Mutating a minibinder against the Thoeris protein ThsB

The target was the bacterial Thoeris protein ThsB TIR-like domain-containing protein.

Target sequence: MAANVFVSYDHDDQKQVGGFRLLKNNPKHPLDFHDHSLKEPVTGRSGKSIKYPPSDPRSKPVRDEILKKFDRCSKLVVLIGDGTHKSDWVEWEINTFFKMKKELSGENTWKRIRGMTLKGSDQATIPSALLNQSTKVLAWDPEALDKWLDQDPDA

Starting binder: SHYYDFEGAEELDLDKDLKAIKEFLEELDFEYDSEEDLRKLMKKVVIYKDKNGEVLVAPREDYEEYLRRKQ

In silico complex, binder last:
């Protein structure tokens, strides 16, 4: 059964992340998961996109939508480019997912989060939130990631 | 937290923009055997140029949902 996954990434990497998502359509090495990431901007009372850091009270609608997605997900994948370690939203997503799953399961939460560097970013700084959680970070290896996605975090 | 921003997007067409589509897929190391494979791919994804001129890819279902909402 395909895992329900939230994919966390820095906006500046969206081209390479699109390439990662194309792997679902690669007949030689299909990547099989259900992507529950945000699909469109979250809008506020005025109908305009909300573009504040995660700590801002005005970001609550964005935080709430992400929390609804996280509730449906068993795993978080963090795709790491050169600027990902500076993204406040990626940091918030990692810490929030970890806390949410720890409170629900209370065990092996580190088995639910994995980082992978994007192609060409082998030397990227790893987000401290991943290091603080003792999570594994792979160099670009979609096949290894796919094997991990198939693992039951509750087994 | 990131999402597709389709505002101002210009969809690339396989018949008109074949060279640009091939260049984009090669940049991402996406393997395919034939133009038939590309036609099948384009039924599942949209390759588009955003308002800043960046060539990106998204699931076609998400792009079509955006278009429906804009109506």
């Amino acid at each position: 059964m395909a895992a329900n996954v939230f994919v966390s990434y820095d906006h500046d990497d969206q081209k390479q992340v699109g390439g990662f998502r194309l792997l679902k359509n690669n007949p030689k090495h299909p990547l099989d998961f259900h992507d529950h990431s945000l699909k469109e901007p979250v809008t506020g009372r005025s109908g305009k996109s909300i573009k504040y850091p995660p700590s801002d009270p005005r970001s609550k609608p964005v935080r709430d939508e992400i929390l609804k997605k996280f509730d449906r997900c068993s795993k978080l994948v963090v795709l790491i480019g050169d600027g990902t370690h500076k993204s406040d939203w990626v940091e918030w997503e990692i810490n929030t997912f970890f806390k949410m799953k720890k409170e629900l399961s209370g065990e092996n939460t580190w088995k639910r989060i994995r980082g992978m560097t994007l192609k060409g970013s082998d030397q990227a700084t790893i987000p401290s939130a991943l290091l603080n959680q003792s999570t594994k970070v792979l160099a670009w290896d979609p096949e290894a990631l796919d094997k991990w996605l198939d693992q039951d975090p509750d087994a | 937290s990131h999402y597709y921003d389709f505002e101002g997007a210009e969809e690339l067409d396989l018949d008109k923009d074949l060279k640009a589509i091939k260049e984009f897929l090669e940049e991402l190391d996406f393997e395919y055997d034939s133009e038939e494979d590309l036609r099948k791919l384009m039924k599942k994804v949209v390759i588009y140029k955003d308002k800043n001129g960046e060539v990106l890819v998204a699931p076609r279902e998400d792009y079509e949902e955006y278009l429906r909402r804009k109506q």

All structures and outcomes described here were predicted by computation, and none was measured in an experiment.

Step 1. The binder mutations L25->V, V45->I and L56->F came out behind the starting design in the prediction. L25, in helix 1, had grazed target L22, while the strand residues V45 and L56 had rested against target L22 and target Q14 and K15, respectively. The variant could not be placed reliably on the target. All three positions stayed hydrophobic, suggesting a problem of shape, and the starting design remained the parent.

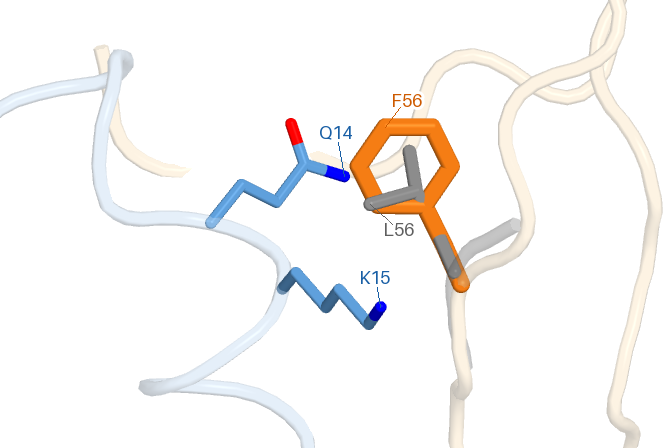
L56->F beside target Q14 and K15, with the old side chain in gray, the new one in orange and target residues in blue. The close-ups each come from a single predicted structure, whose polar contacts are dashed; the description keeps to bonds found in a majority of the models.

Step 2. E26->K, F30->Y and V45->D were expected to help, and this variant became the parent. In strand 1, D45 stayed against target L22 and added a hydrogen bond to target N25, which valine's side chain cannot make. Loop residue Y30 kept the old ring's contacts with target L22 and N26, and binder E31 gained a backbone hydrogen bond to that N26. Position 26, in helix 1, had no steady contact before or after. The added polar bonds may explain the gain, though no mutation was isolated.

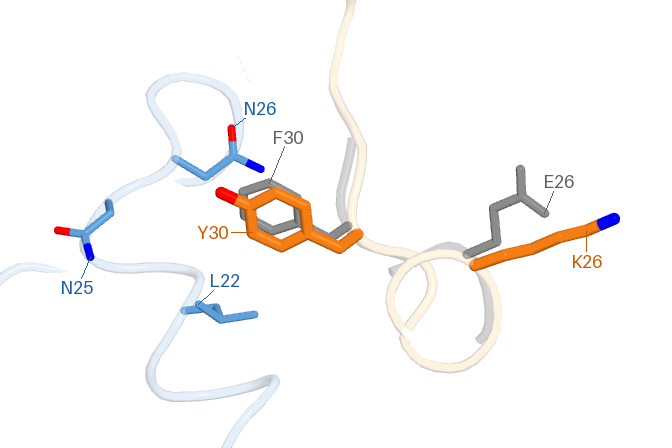
F30->Y and E26->K, with target L22, N25 and N26.

Step 3. With D5->E, F24->H and D45->S, the design fell behind in the prediction and was dropped. F24, in helix 1, had leaned on target K15, D45 had bonded to target N25, and loop residue D5 had no steady partner. No dependable binding pose emerged. Histidine is a more polar cover for a lysine's carbon chain, and serine may be too short to reach N25.

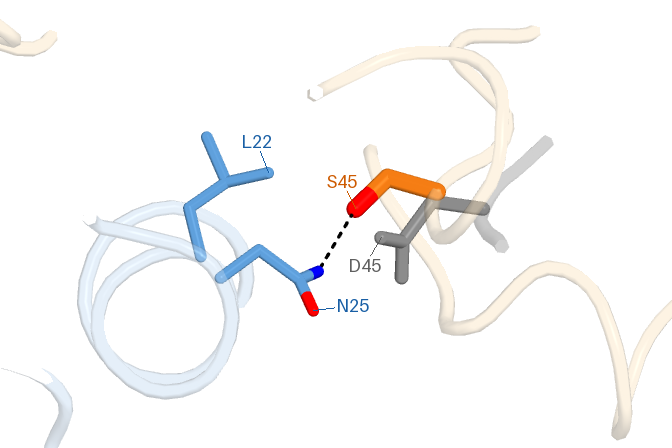
D45->S near target L22 and N25.

Step 4. Y4->E, L28->R and L41->Q were expected to hurt badly and were discarded. In the N-terminal loop, Y4 had hydrogen-bonded to target R21 and lain against target K39. L28, in helix 1, had touched target K15 and G19, and L41, in helix 2, had met target L22. The variant's placement was uncertain, but replacing these largely nonpolar side chains with charged or polar ones plausibly spoiled the packing.

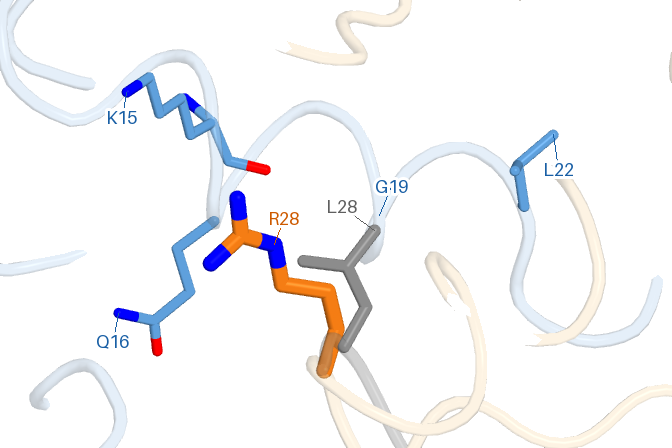
L28->R among target K15, Q16, G19 and L22.

Step 5. The prediction put F24->M, L28->E and D62->F far behind the parent, which was retained. F24 and L28 had shared target K15, and D62, in helix 3, had formed a salt bridge with target K39. Although no trustworthy pose was found, phenylalanine cannot make that bridge, and glutamate brings charge to a spot that leucine had filled with hydrocarbon.

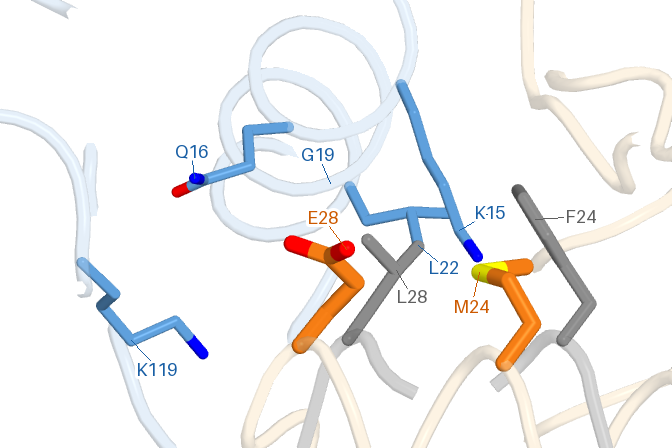
L28->E and F24->M, with target K15, Q16, G19, L22 and K119.

Step 6. V57->W alone was expected to hurt severely and was rejected. From strand 2, V57 had sat against G18 and L22 on a target helix. Glycine has no side chain, so a partner can approach the helix closely there. Tryptophan probably did not fit that narrow space, although the modelled complex was too uncertain to show a clash.

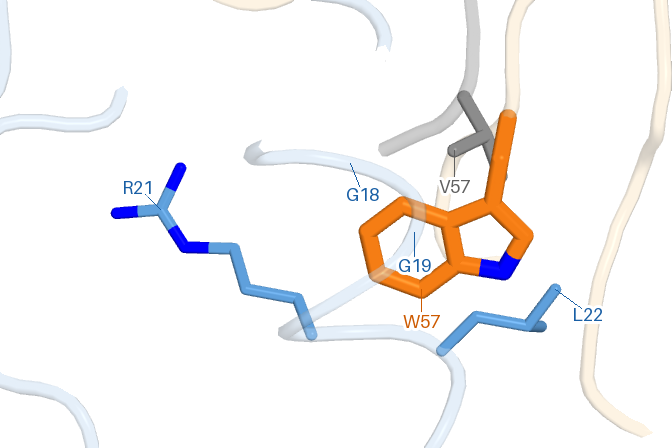
V57->W beside target G18, G19, R21 and L22.

Step 7. H2->W, L25->W and E27->W came out far behind in the prediction and were not kept. H2, in the N-terminal loop, had lain against target Y9 and bonded to it through the backbone. In helix 1, L25 had skimmed target L22 and E27 had paired with the charge of target K15. The variant had no convincing pose; it necessarily gave up that salt bridge, and the large rings may have crowded the interface.

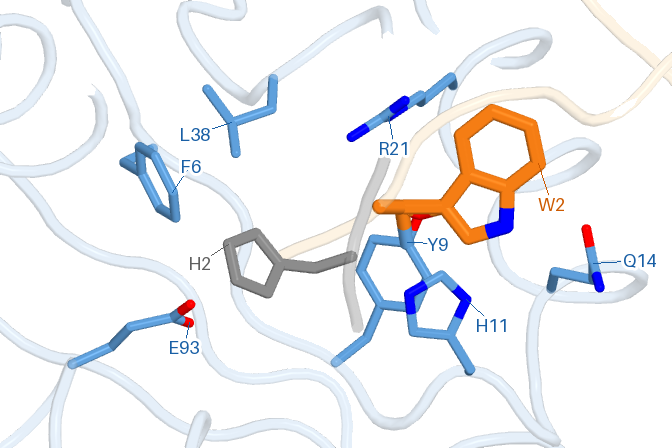
H2->W, with target residues including Y9, H11, Q14 and R21.

Step 8. D29->E, E54->Q and A58->V moved the design far ahead in the prediction, making it the new parent. Loop residue E29 kept the salt bridge to target K119 and, being a carbon longer, also rested against that lysine. Backbone hydrogen bonds appeared from binder L28 to target K119 and between binder Y4 and target K39. In strand 2, Q54 lost the glutamate's salt bridge to target K15 and only brushed target Q14 and K15, while position 58 remained without steady contact. A closer fit around K119 is a plausible reason, but the credit belongs to the set.

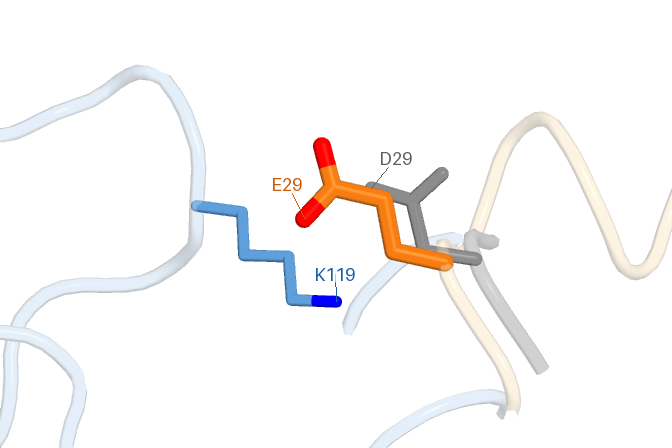
D29->E next to target K119.

Step 9. V55->L came out about level in the prediction, so the parent stayed. Both side chains at this strand 2 position made only glancing contact with target K15, and elsewhere binder Y30 lost its contact with target L23. The extra carbon apparently found nothing useful to touch.

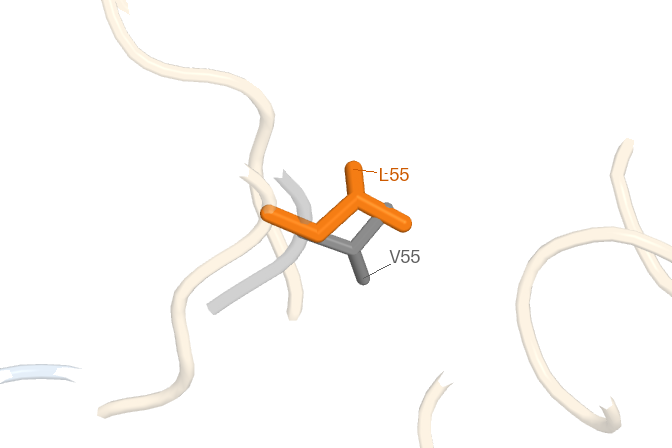
V55->L, with no target residue close enough to be drawn.

Step 10. L25->S, E31->K and L41->E were expected to hurt greatly and were set aside. L41 had met target L22 directly and L25 marginally, while loop residue E31 had a backbone hydrogen bond to target N26 and another hydrogen bond to target H29. No reliable pose was obtained. Serine and glutamate are poor partners for a leucine, and a lysine at 31 might be repelled by nearby target K28.

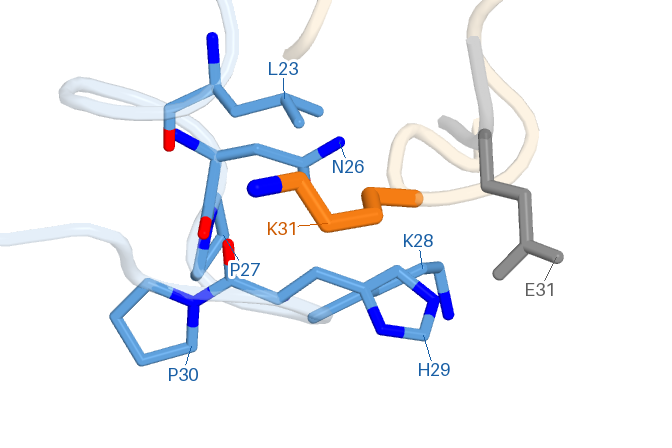
E31->K laid onto the parent's pose, with target residues including N26, K28 and H29.

Step 11. On its own, E65->H came out behind in the prediction and was not adopted. In helix 3, E65 had scarcely reached target E40, whereas H65 hydrogen-bonded to it. Trading a like-charged neighbour for a hydrogen bond looks favorable, so the contacts do not explain this result. An added bond does not guarantee a better design.

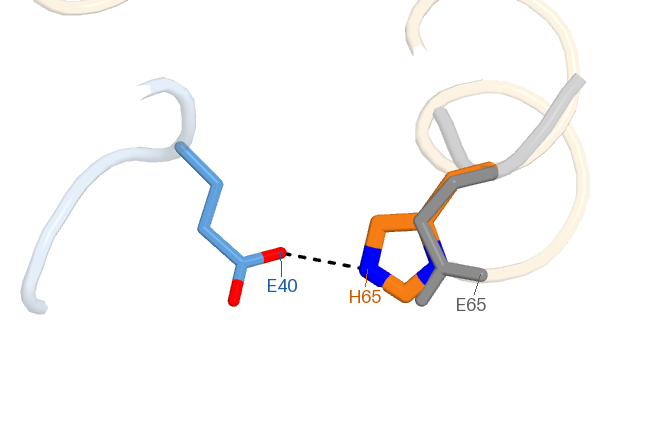
E65->H beside target E40.

Step 12. The prediction placed L25->F, L41->M and E65->D behind the parent, which stood. F25 made fuller contact with target L22, M41 kept its contact there, and D65 had no steady partner. Binder E29 exchanged its salt bridge to target K119 for a backbone hydrogen bond, and target N26 gained a bond to binder Y30 while losing the one to binder E31. Those losses may have outweighed the extra hydrophobic contact.

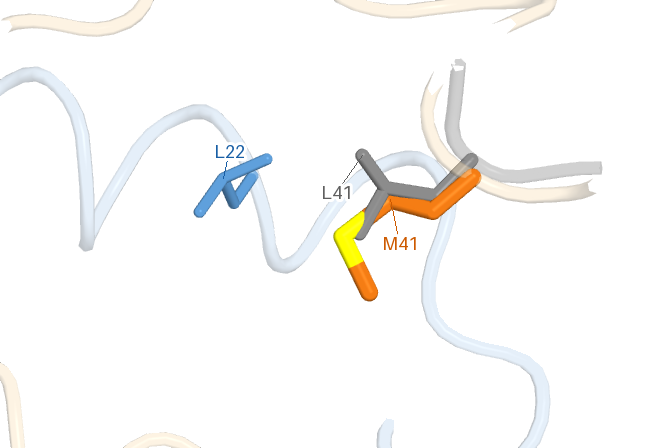
L41->M next to target L22.

Step 13. H2->L, E31->L and V57->L were expected to hurt heavily and were abandoned. In the parent, H2 had contacted and hydrogen-bonded to target Y9 and H11, E31 had bonded to target N26 and H29, and V57 had fitted against target G18 and L22. The variant's pose was unresolved. Leucine's side chain cannot form hydrogen bonds, and at 57 even modest extra length may have been too much.

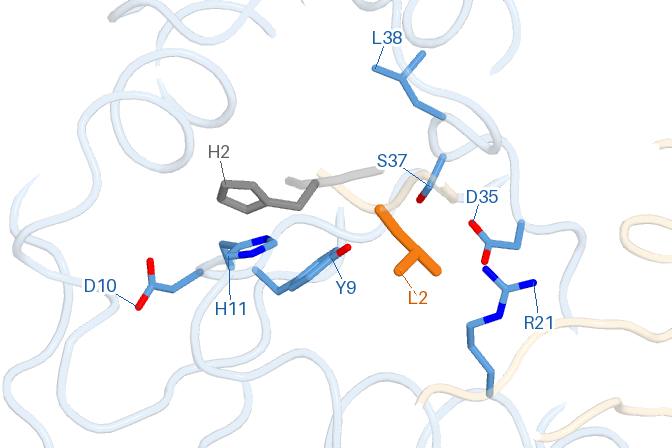
H2->L, with target residues including Y9, D10 and H11.

Step 14. E27->D, E29->S and L56->I landed far behind in the prediction and were not carried forward. D27 kept the salt bridge to target K15 but no longer lay along it, and I56 touched target Q14 but lost K15. S29 offered target K119 only a hydrogen bond. Backbone bonds from binder H2 to target Y9 and binder L28 to target K119 vanished, and binder L41 shifted from target L22 to N26. Despite some new contacts, shorter reach toward the lysines seems to have been costly.

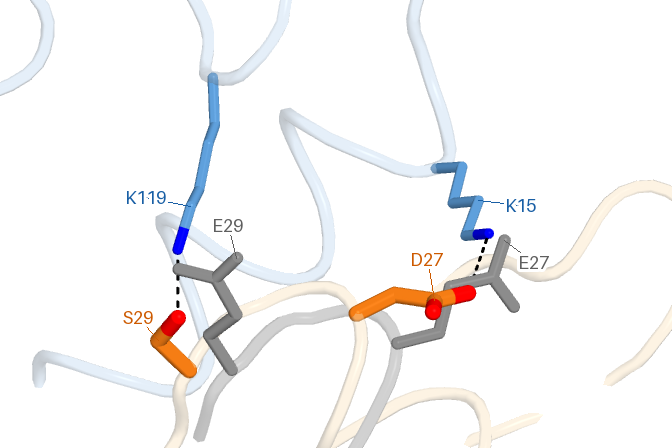
E27->D and E29->S, with target K15 and K119.

Step 15. Y4->L, E29->K and Y32->F were expected to hurt considerably, leaving the parent in place. Y4 had lain against target K39, backbone bonded to backbone, and loop residue Y32 had just grazed target K28. The new complex could not be modelled with confidence. K29 put a positive charge where E29 had paired with target K119, a likely liability, though losing the ring at 4 may also have mattered.

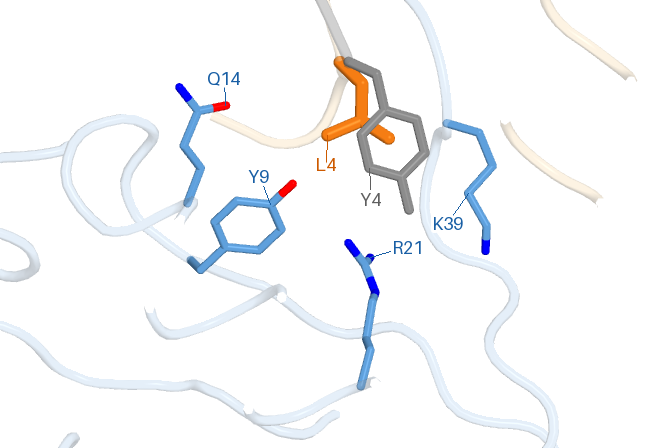
Y4->L among target Y9, Q14, R21 and K39.

Step 16. Y4->E, V55->W and V57->T trailed far behind in the prediction and were rejected. Y4 had supported target K39, V55 had been marginal to target K15, and V57 had covered target G18 and L22. Again, no dependable pose emerged. Threonine matches valine's shape but brings a hydroxyl to a nonpolar contact; the lost ring at 4 or the bulk at 55 could equally be responsible.

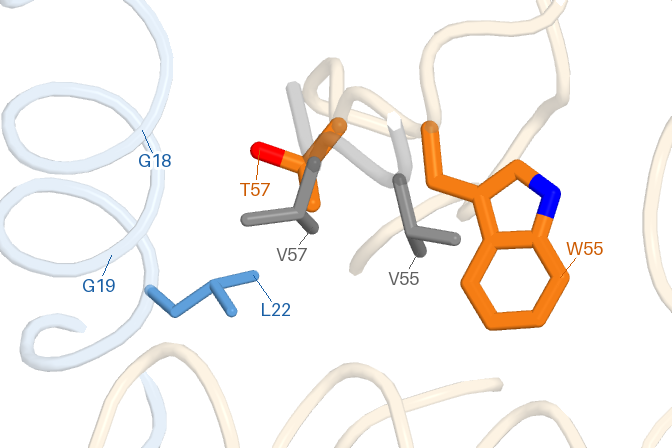
V57->T and V55->W, with target G18, G19 and L22.

Step 17. H2->D, L28->E and E65->K were expected to hurt markedly and were dropped. D2 preserved the histidine's contacts with target Y9 and H11, K65 only skirted target E40, and binder S1 and Y3 added contacts. E28 stayed against target G19 but lost target Q16, and it formed a salt bridge to target K119 as binder E29 lost its own. The bridge had merely moved, possibly at the price of burying charge where leucine had been.

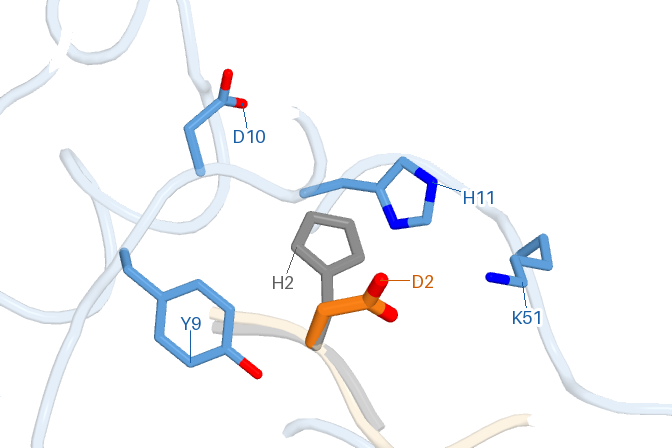
H2->D near target Y9, D10, H11 and K51.

Step 18. The single mutation D50->N came out ahead in the prediction and was kept. Neither residue at this strand 1 position had a steady target contact. Elsewhere, binder Y4 came to rest against target R21, and binder Y30 added a hydrogen bond to target N26. The effect was presumably indirect, perhaps through the removed charge or a small shift in the fold.

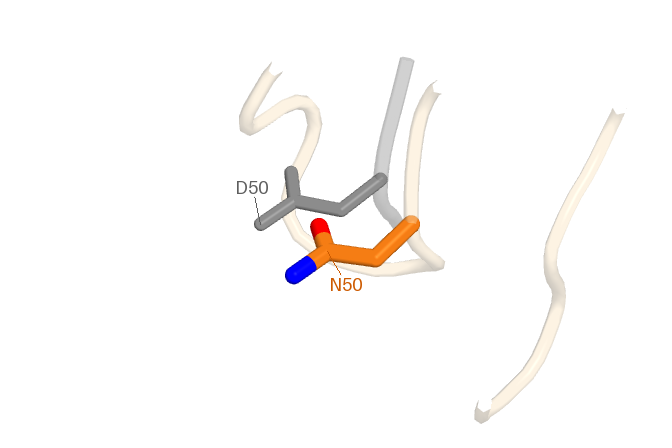
D50->N, with no target residue near enough to be drawn.

The best design overall came from step 18. It carried E26->K, D29->E, F30->Y, V45->D, D50->N, E54->Q and A58->V, and it came out far ahead of the start in the prediction, with a confidently modelled interface.

Final binder: SHYYDFEGAEELDLDKDLKAIKEFLKELEYEYDSEEDLRKLMKKDVIYKNKNGQVLVVPREDYEEYLRRKQ

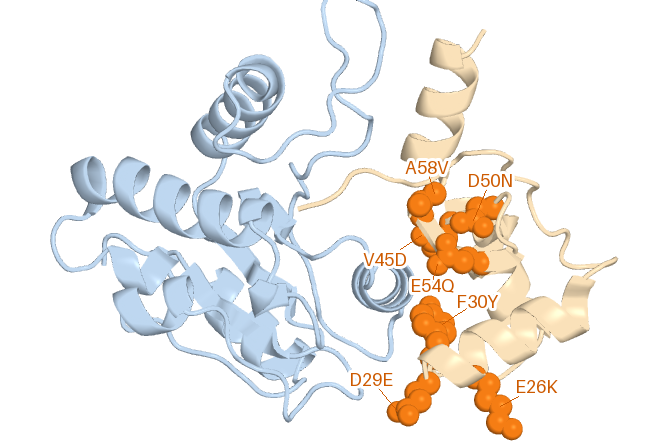
The whole final complex, with the target in pale blue, the binder in pale orange and side chains that differ from the start as orange spheres.

The predictions favor a binder that covers the target helix from Q14 to L23 with well-fitted, mostly nonpolar side chains. These are binder F24, L28 and L56 around target K15, a compact V57 against target G18 and L22, and L41 and Y30 on target L22. At the edge of this patch, they favor hydrogen-bonding groups: binder D45 for target N25, and binder Y30 and the E31 backbone for target N26.

The target's lysines appear to want acidic partners, with binder E27 for K15, E29 for K119, D33 for K28 and D62 for K39. At 27 and 29, the best design had glutamates, long enough to lie along a lysine as well as pair with it. The binder's N-terminal loop supplied another anchor, with S1 and H2 bonding to target Y9 and the aromatic Y3 and Y4 lying against the target's K39 to P41 loop.

The predictions argue against bulk at binder position 57, charge or polarity at 28 and 41, losing the ring at 4, and giving up the salt bridge from 29. Replacing E65 brought no benefit either. Most of these preferences are inferred from grouped mutations; the clearest single-mutation evidence was against W57 and H65 and in favor of N50.